Client: The site on this DUF4286 family protein from Pseudomonadota mixes greasy and charged helical side chains with a glycine-rich loop. How does a nanobody cover the nonpolar parts while satisfying the polar groups? Numbering is sequential along each chain.

The target: MSVAPHLLVVAVQVDPAVEKDWNDWYDKVHLPDIAGCPGFLSGARYQSVDEKGERHYLTVYELSNPDALKTSEFAKLRGWGPFVGKVTYTSRCYSRLTGEKAGS

The starting nanobody: QVQLVESGGGLVQAGGSLRLSCAASGYTGTFYAMGWFRQAPGKEREGVAAMYIKADFPLYADSVKGRFTISRDKGKNTVYLQMDSLKPEDTATYYCAAGNINEVGENFAHWGQGTQVTVSS

Here is the predicted structure of the unmutated complex.
């Protein structure tokens, strides 16, 4: 298992009224578009349910360098499109401190 | 210069069908998205349907799901809106739009002049 040098981590909660459409859009349109930008190595989405029963979503993009976030390609595609105002989110770029290979 | 031309509007009785077309000219690339908006007198413009072209992925307003279908011609900048089971509430000017989407919401750079759809009871 390789360990990327940088990550873009996006944590989201979404208005339940649009959640199904937002997930479909994210999976079929947004994730492939963003992950296809220069400097993006991969993207994956995760979900969790907290102790109050609320659903939390996490997207992790692997980046080759933090300048991936400064391209015109990314600038044109970032954002929540038709779901602006329906999500609460944070977004942060992390640089790798250390890494371990699995299974050695 | 990009131009969007709508056609197919008209007068129809409730329960009827119409098919709108929107053709783009003056643009040789592929738009990120194309879609349909509508505005009734005294109301705000609202999104009806959008097609994300690369993904071939449609989105619909809740009020039209199951009744309207957006489609496109592959390799052309043309979209269609098939409107079935029309209701008087669907009466509006329908606008075609094309362009990109950004983080502040859908921001279509190009708009047609609109075509009137009137649904009588």
């Amino acid at each position: 298992m390789s360990v990327a040098p940088h990550l873009l981590v996006v944590a989201v909660q979404v208005d339940p009224a649009v959640e199904k459409d937002w997930n479909d859009w994210y999976d079929k349109v947004h994730l492939p578009d963003i992950a296809g930008c220069p400097g993006f190595l991969s993207g994956a989405r995760y979900q969790s349910v907290d102790e109050k029963g609320e659903r939390h979503y996490l997207t992790v993009y692997e980046l080759s360098n933090p300048d991936a976030l400064k391209t015109s390609e990314f600038a044109k595609l970032r954002g929540w499109g038709p779901f602006v105002g329906k999500v609460t989110y944070t977004s942060r770029c992390y640089s790798r401190l250390t890494g371990e290979k699995a299974g050695s | 210069q990009v131009q969007l031309v709508e056609s197919g509007g008209g007068l129809v009785q409730a329960g009827g069908s119409l098919r709108l077309s929107c053709a783009a000219s003056g643009y040789t690339g592929t738009f990120y998205a194309m879609g349909w908006f509508r505005q009734a007198p005294g109301k705000e413009r609202e999104g009806v349907a959008a097609m994300y072209i690369k993904a071939d992925f449609p989105l619909y307003a809740d009020s039209v799901k199951g009744r309207f279908t957006i489609s496109r011609d592959k390799g052309k900048n043309t979209v269609y809106l098939q409107m079935d089971s029309l209701k008087p509430e669907d009466t509006a000017t329908y606008y075609c739009a094309a362009g990109n989407i950004n983080e502040v919401g859908e921001n279509f750079a190009h708009w047609g002049q609109g075509t009137q759809v009137t649904v009588s009871s």

Consultant: Structures and outcomes here are computed, so every binding effect is a prediction. Each step is compared with the reference, the best design so far.

Client: Take Tyr52Leu with Ile101Val. In the binder's CDR2, Tyr52 rests on target Trp25 and Val29; in CDR3, Ile101 meets target Gly81.

Consultant: The pair ranks lower, with no reliable pose. Both side chains shrink, perhaps leaving gaps.

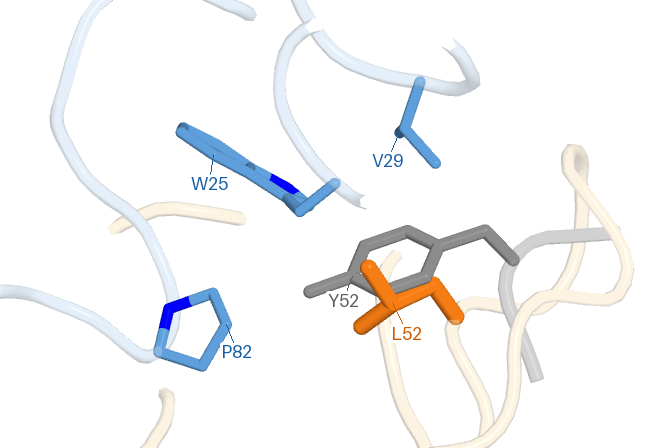
Tyr52Leu by target Trp25, Val29 and Pro82, with old side chains gray, new ones orange and target residues blue. Here and below, any dashes link polar atoms that lie close in one sampled model; the description keeps to bonds found in a majority of the models.

Client: Next come Ala55Asn, Phe57Leu and Leu59Phe, all in CDR2. Ala55 touches target Val29, Phe57 covers Asp24, Trp25, Lys28 and Val29, and Leu59 meets Trp25 and Phe83.

Consultant: They are expected to hurt, and placement becomes uncertain. Moving the aromatic ring may spoil the fit against the helix.

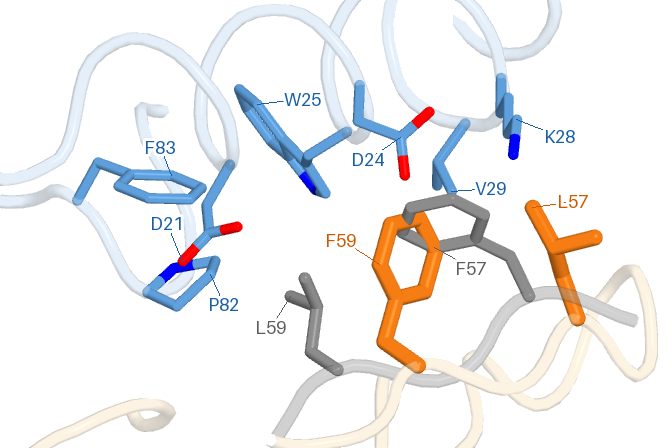
Leu59Phe and Phe57Leu near target Trp25, Val29 and Phe83.

Client: What about Lys54Asn, Phe57His and Val104Phe? Phe57 lies on that helix, while Lys54 grazes target Asp33 and CDR3's Val104 grazes Val84.

Consultant: This ranks far lower, without a dependable pose. Histidine keeps a ring but may be too polar here.

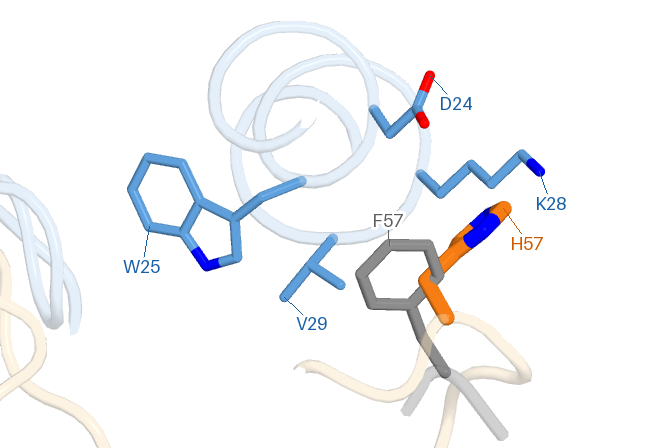
Phe57His overlaid on the reference pose, by target Asp24, Trp25, Lys28 and Val29.

Client: And Tyr52Gln, Glu103Thr and Gly105Asp? Tyr52 covers target Trp25 and Val29. In CDR3, Glu103 forms a salt bridge with Arg78 and contacts Gly79; Gly105 skims Gly81.

Consultant: They are predicted to weaken binding greatly. The pose is unresolved, so lost aromatic packing is only one possible cause.

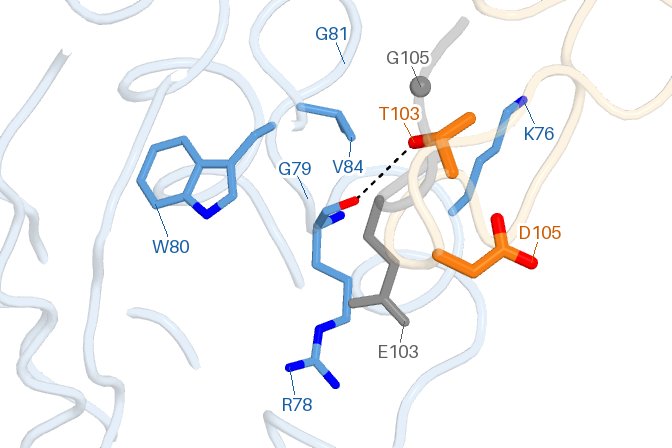
Glu103Thr and Gly105Asp near target Arg78, Gly79 and Gly81.

Client: Consider Asn102Leu and Val104Leu. CDR3's Asn102 only brushes target Arg78 and Gly81, and Val104 brushes Val84.

Consultant: Both together are predicted to be tolerated, ranking about level. Leu102 grazes target Gly81 and Leu104 settles on Pro82, without evident benefit. The reference stays.

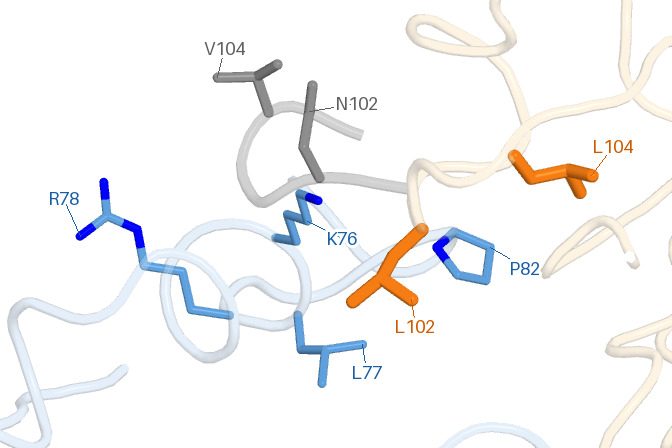
Asn102Leu and Val104Leu near target Leu77, Arg78 and Pro82.

Client: Suppose Tyr52Ser replaces the ring on target Trp25 and Val29, while Gly105Val adds bulk beside Gly81.

Consultant: That is predicted to be very damaging, with no trustworthy pose. Serine probably leaves the nonpolar patch uncovered.

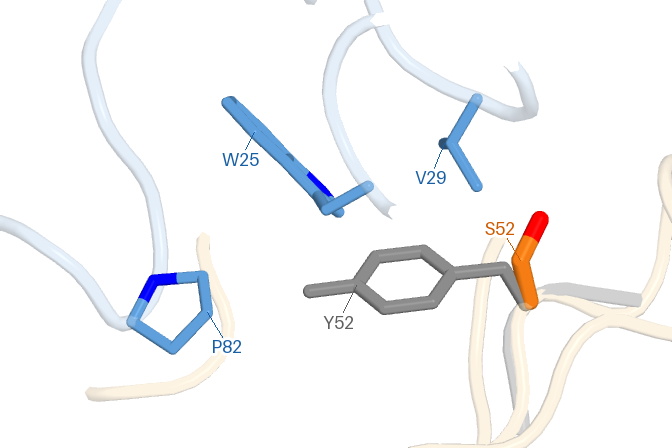
Tyr52Ser overlaid on the reference pose, by target Trp25, Val29 and Pro82.

Client: How about Tyr52Leu with Phe57Leu? Both rings contact target Trp25 and Val29.

Consultant: The design ranks far lower and has no settled pose. Leucine is hydrophobic too, which suggests that size and flat shape matter.

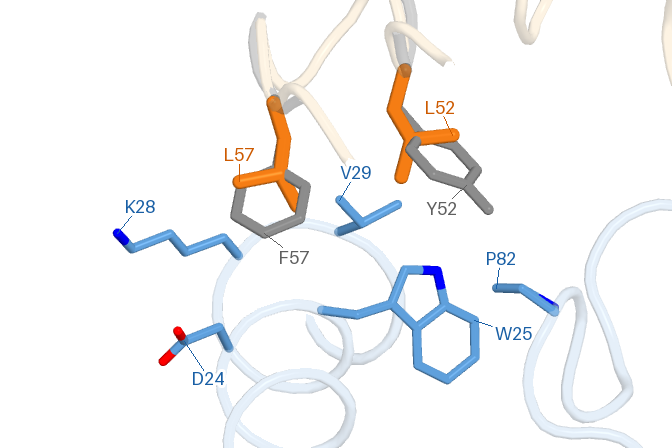
Phe57Leu and Tyr52Leu overlaid on the reference pose, near target Trp25 and Val29.

Client: Now Lys54Met, Ala55Gln and Leu59Asn. The originals respectively skim target Asp33, touch Val29, and meet Trp25 and Phe83.

Consultant: These are expected to hurt badly, leaving the pose in doubt. Polar amides may suit those greasy neighbors poorly.

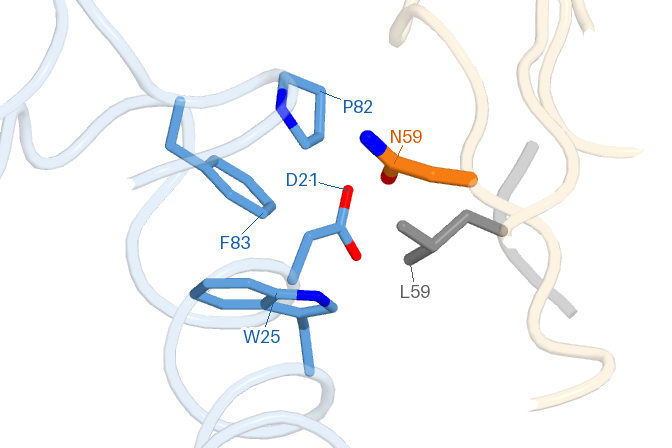
Leu59Asn near target Asp21, Trp25, Pro82 and Phe83.

Client: What of Ala55Val and Leu59Tyr, enlarging the residues against target Val29 and against Trp25 and Phe83?

Consultant: They are predicted to weaken binding sharply. No clear pose emerges; crowding at either position is plausible.

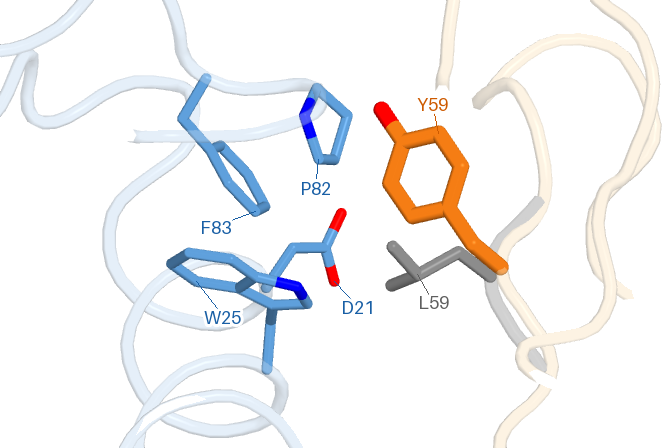
Leu59Tyr near target Asp21, Trp25, Pro82 and Phe83.

Client: Then Asn100Leu and Glu103Asp, in CDR3. Asn100 has no lasting target contact, while Glu103 pairs with target Arg78 and touches Gly79.

Consultant: This ranks far higher and becomes the reference. Leu100 makes no lasting contact either, and Asp103 loses the salt bridge, just brushing target Gly81. However, binder Asn102 now lies against target Leu77 and hydrogen-bonds to the Gly79 backbone. CDR3 seems to reseat, though neither edit can be credited alone.

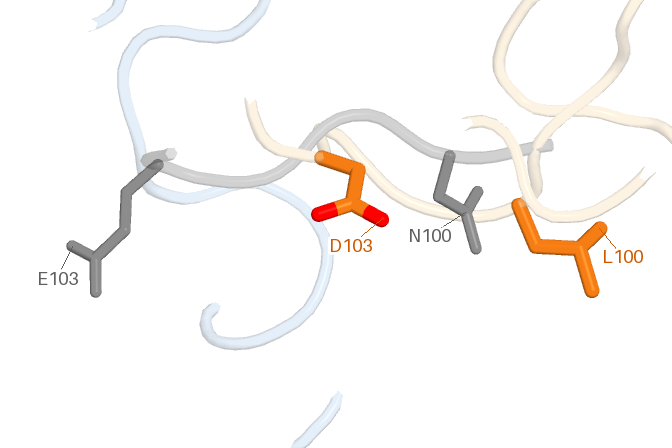
Glu103Asp and Asn100Leu, with no target residue near enough to draw.

Client: From there, Tyr52Phe and Ile101Asp? Tyr52 contacts target Trp25 and Val29, and Ile101 now leans on Lys76.

Consultant: The pair is predicted to be severely damaging, with no credible pose. Aspartate may be unable to replace packing along the lysine's hydrocarbon stem, or the tyrosine hydroxyl may matter.

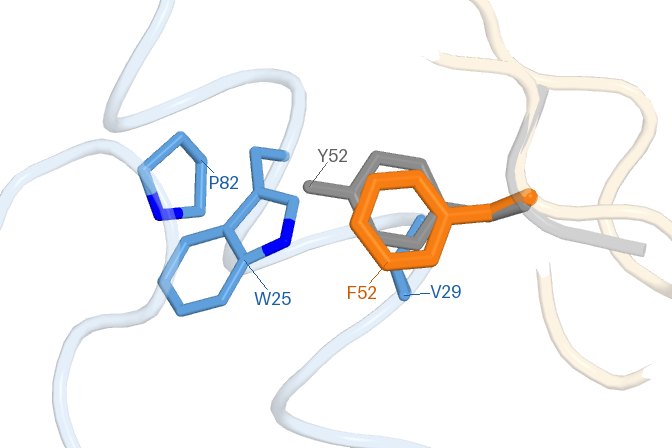
Tyr52Phe near target Trp25, Val29 and Pro82.

Client: What about Gly105Ala and Phe108Leu, in CDR3? Gly105 skims target Gly81, and Phe108 makes no persistent target contact.

Consultant: They are predicted to be advantageous, and both carry forward. Neither new residue holds a target contact, though binder Leu59 gains packing on target Trp25. An indirect effect on loop shape is possible.

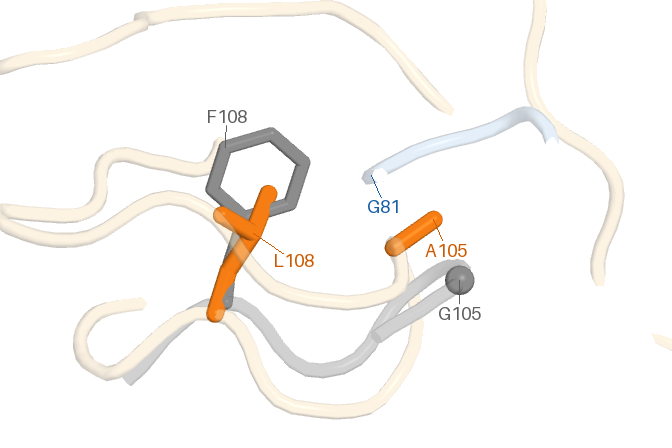
Gly105Ala and Phe108Leu near target Gly81.

Client: Take Leu59Phe with Asn102Arg. Leu59 meets target Asp21, Trp25 and Phe83. Asn102 lies on Leu77 and hydrogen-bonds to the backbone of Lys76, Leu77, Arg78, Gly79 and Gly81.

Consultant: That ranks far lower. Phe59 shifts to target Pro82 and Phe83, and Arg102 merely brushes Lys76. Losing the hydrogen-bond network is a likely contributor.

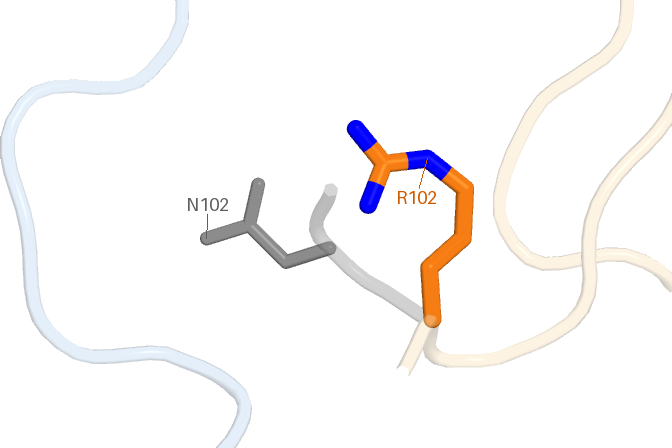
Asn102Arg, with no target residue near enough to draw.

Client: And Leu100Asn with Ile101Tyr? Leu100 has no stable target contact, and Ile101 rests on target Lys76.

Consultant: The ranking is essentially unchanged, so the reference stays. Tyr101 also rests on target Lys76, and Asn100 grazes it. Either bulky side chain at 101 seems able to cover the lysine.

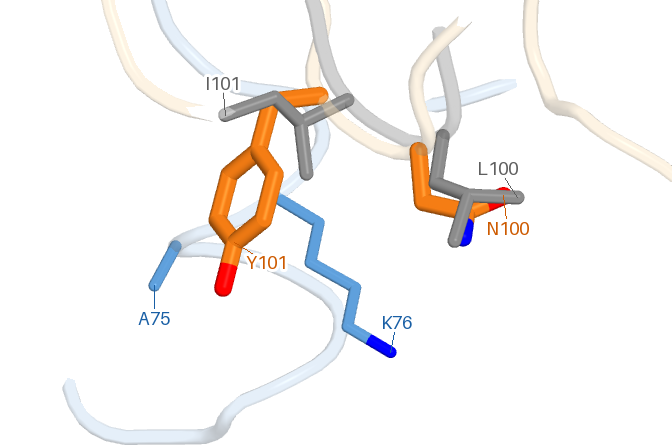
Ile101Tyr and Leu100Asn near target Ala75 and Lys76.

Client: Consider Tyr52His and Asn102Glu, changing the ring on target Trp25 and Val29 and the amide that grips the loop backbone.

Consultant: They are expected to hurt greatly, and the pose becomes unreliable. Glutamate's side chain cannot donate hydrogen bonds to backbone carbonyls, and histidine offers less nonpolar surface.

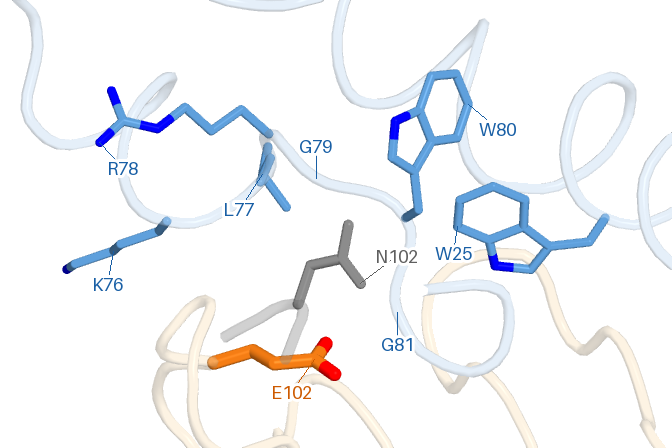
Asn102Glu overlaid on the reference pose, by target Trp25 and the Lys76 to Gly81 stretch.

Client: Suppose Leu100Asn and Ile101Tyr are joined by Ala109Leu, also in CDR3. Only Ile101 has a steady target contact, with Lys76.

Consultant: The trio is predicted to strengthen binding and becomes the reference. Asn100 and Tyr101 meet target Lys76 as before, and binder Val104 gains packing on Gly81. Since the pair alone is neutral, Ala109Leu appears to make the difference. Leu109 has no regular target contact, so it may act by supporting CDR3.

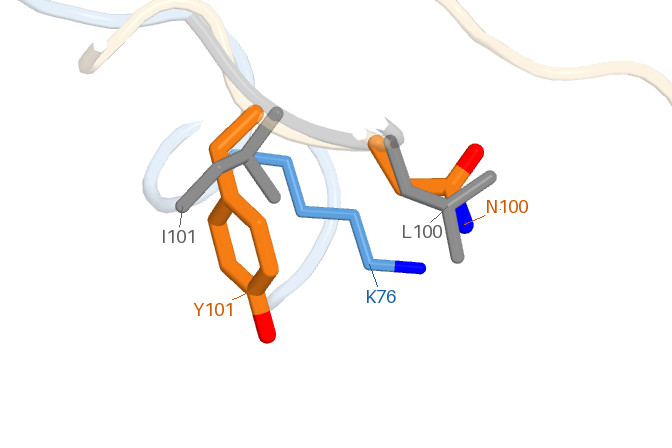
Ile101Tyr and Leu100Asn beside target Lys76.

Client: What about Phe57Met and Asn102Arg? Phe57 spans target Asp24, Trp25, Lys28 and Val29; Asn102 lies on Leu77 and bonds to the backbone from Lys76 to Gly79.

Consultant: This ranks far lower. Met57 keeps the same neighbors. Arg102 reaches target Trp25 and hydrogen-bonds to His30, retaining the Lys76 and Leu77 bonds but losing those to Arg78 and Gly79. The new contacts apparently cannot offset the looser hold on the loop, the missing ring, or both.

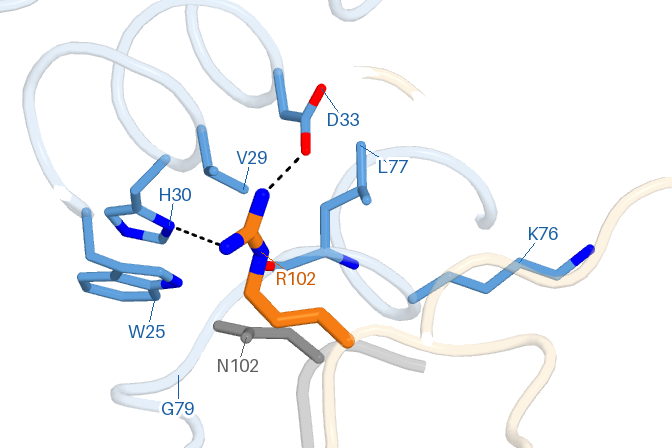
Asn102Arg among target Trp25, His30, Lys76, Leu77 and Gly79.

Client: Which design is best overall?

Consultant: The one from the Ala109Leu step, which ranks far higher than the start and has a confidently modeled interface. It carries Ile101Tyr, Glu103Asp, Gly105Ala, Phe108Leu and Ala109Leu, with Asn100 restored.

Its sequence: QVQLVESGGGLVQAGGSLRLSCAASGYTGTFYAMGWFRQAPGKEREGVAAMYIKADFPLYADSVKGRFTISRDKGKNTVYLQMDSLKPEDTATYYCAAGNYNDVAENLLHWGQGTQVTVSS

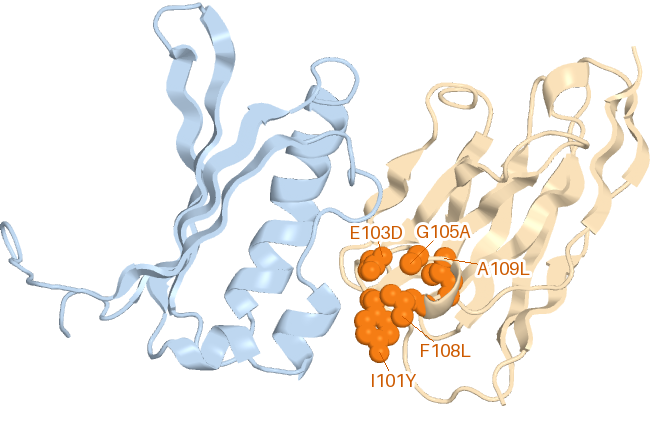
The final complex, with the target pale blue, the binder pale orange and side chains differing from the start as orange spheres.

Client: So what does this target want?

Consultant: The predictions favor aromatic binder residues Tyr52 and Phe57 over target Trp25 and Val29, a small Ala55 beside them, and Leu59 against Phe83. Around these, binder Tyr32 hydrogen-bonds to target Asp33 and framework Lys65 pairs with Asp21, though neither is varied.

In CDR3, they favor tyrosine or isoleucine at 101 on target Lys76, Val104 against Gly81, and a short amide at 102 bonding to the loop backbone once CDR3 reseats. Positions off the interface can help, and the salt bridge to target Arg78 appears dispensable.

They disfavor replacing the CDR2 rings, adding bulk or polarity at 55 and 59, and placing long charged side chains at 102. Those warnings come from combined edits, so each position's share remains uncertain.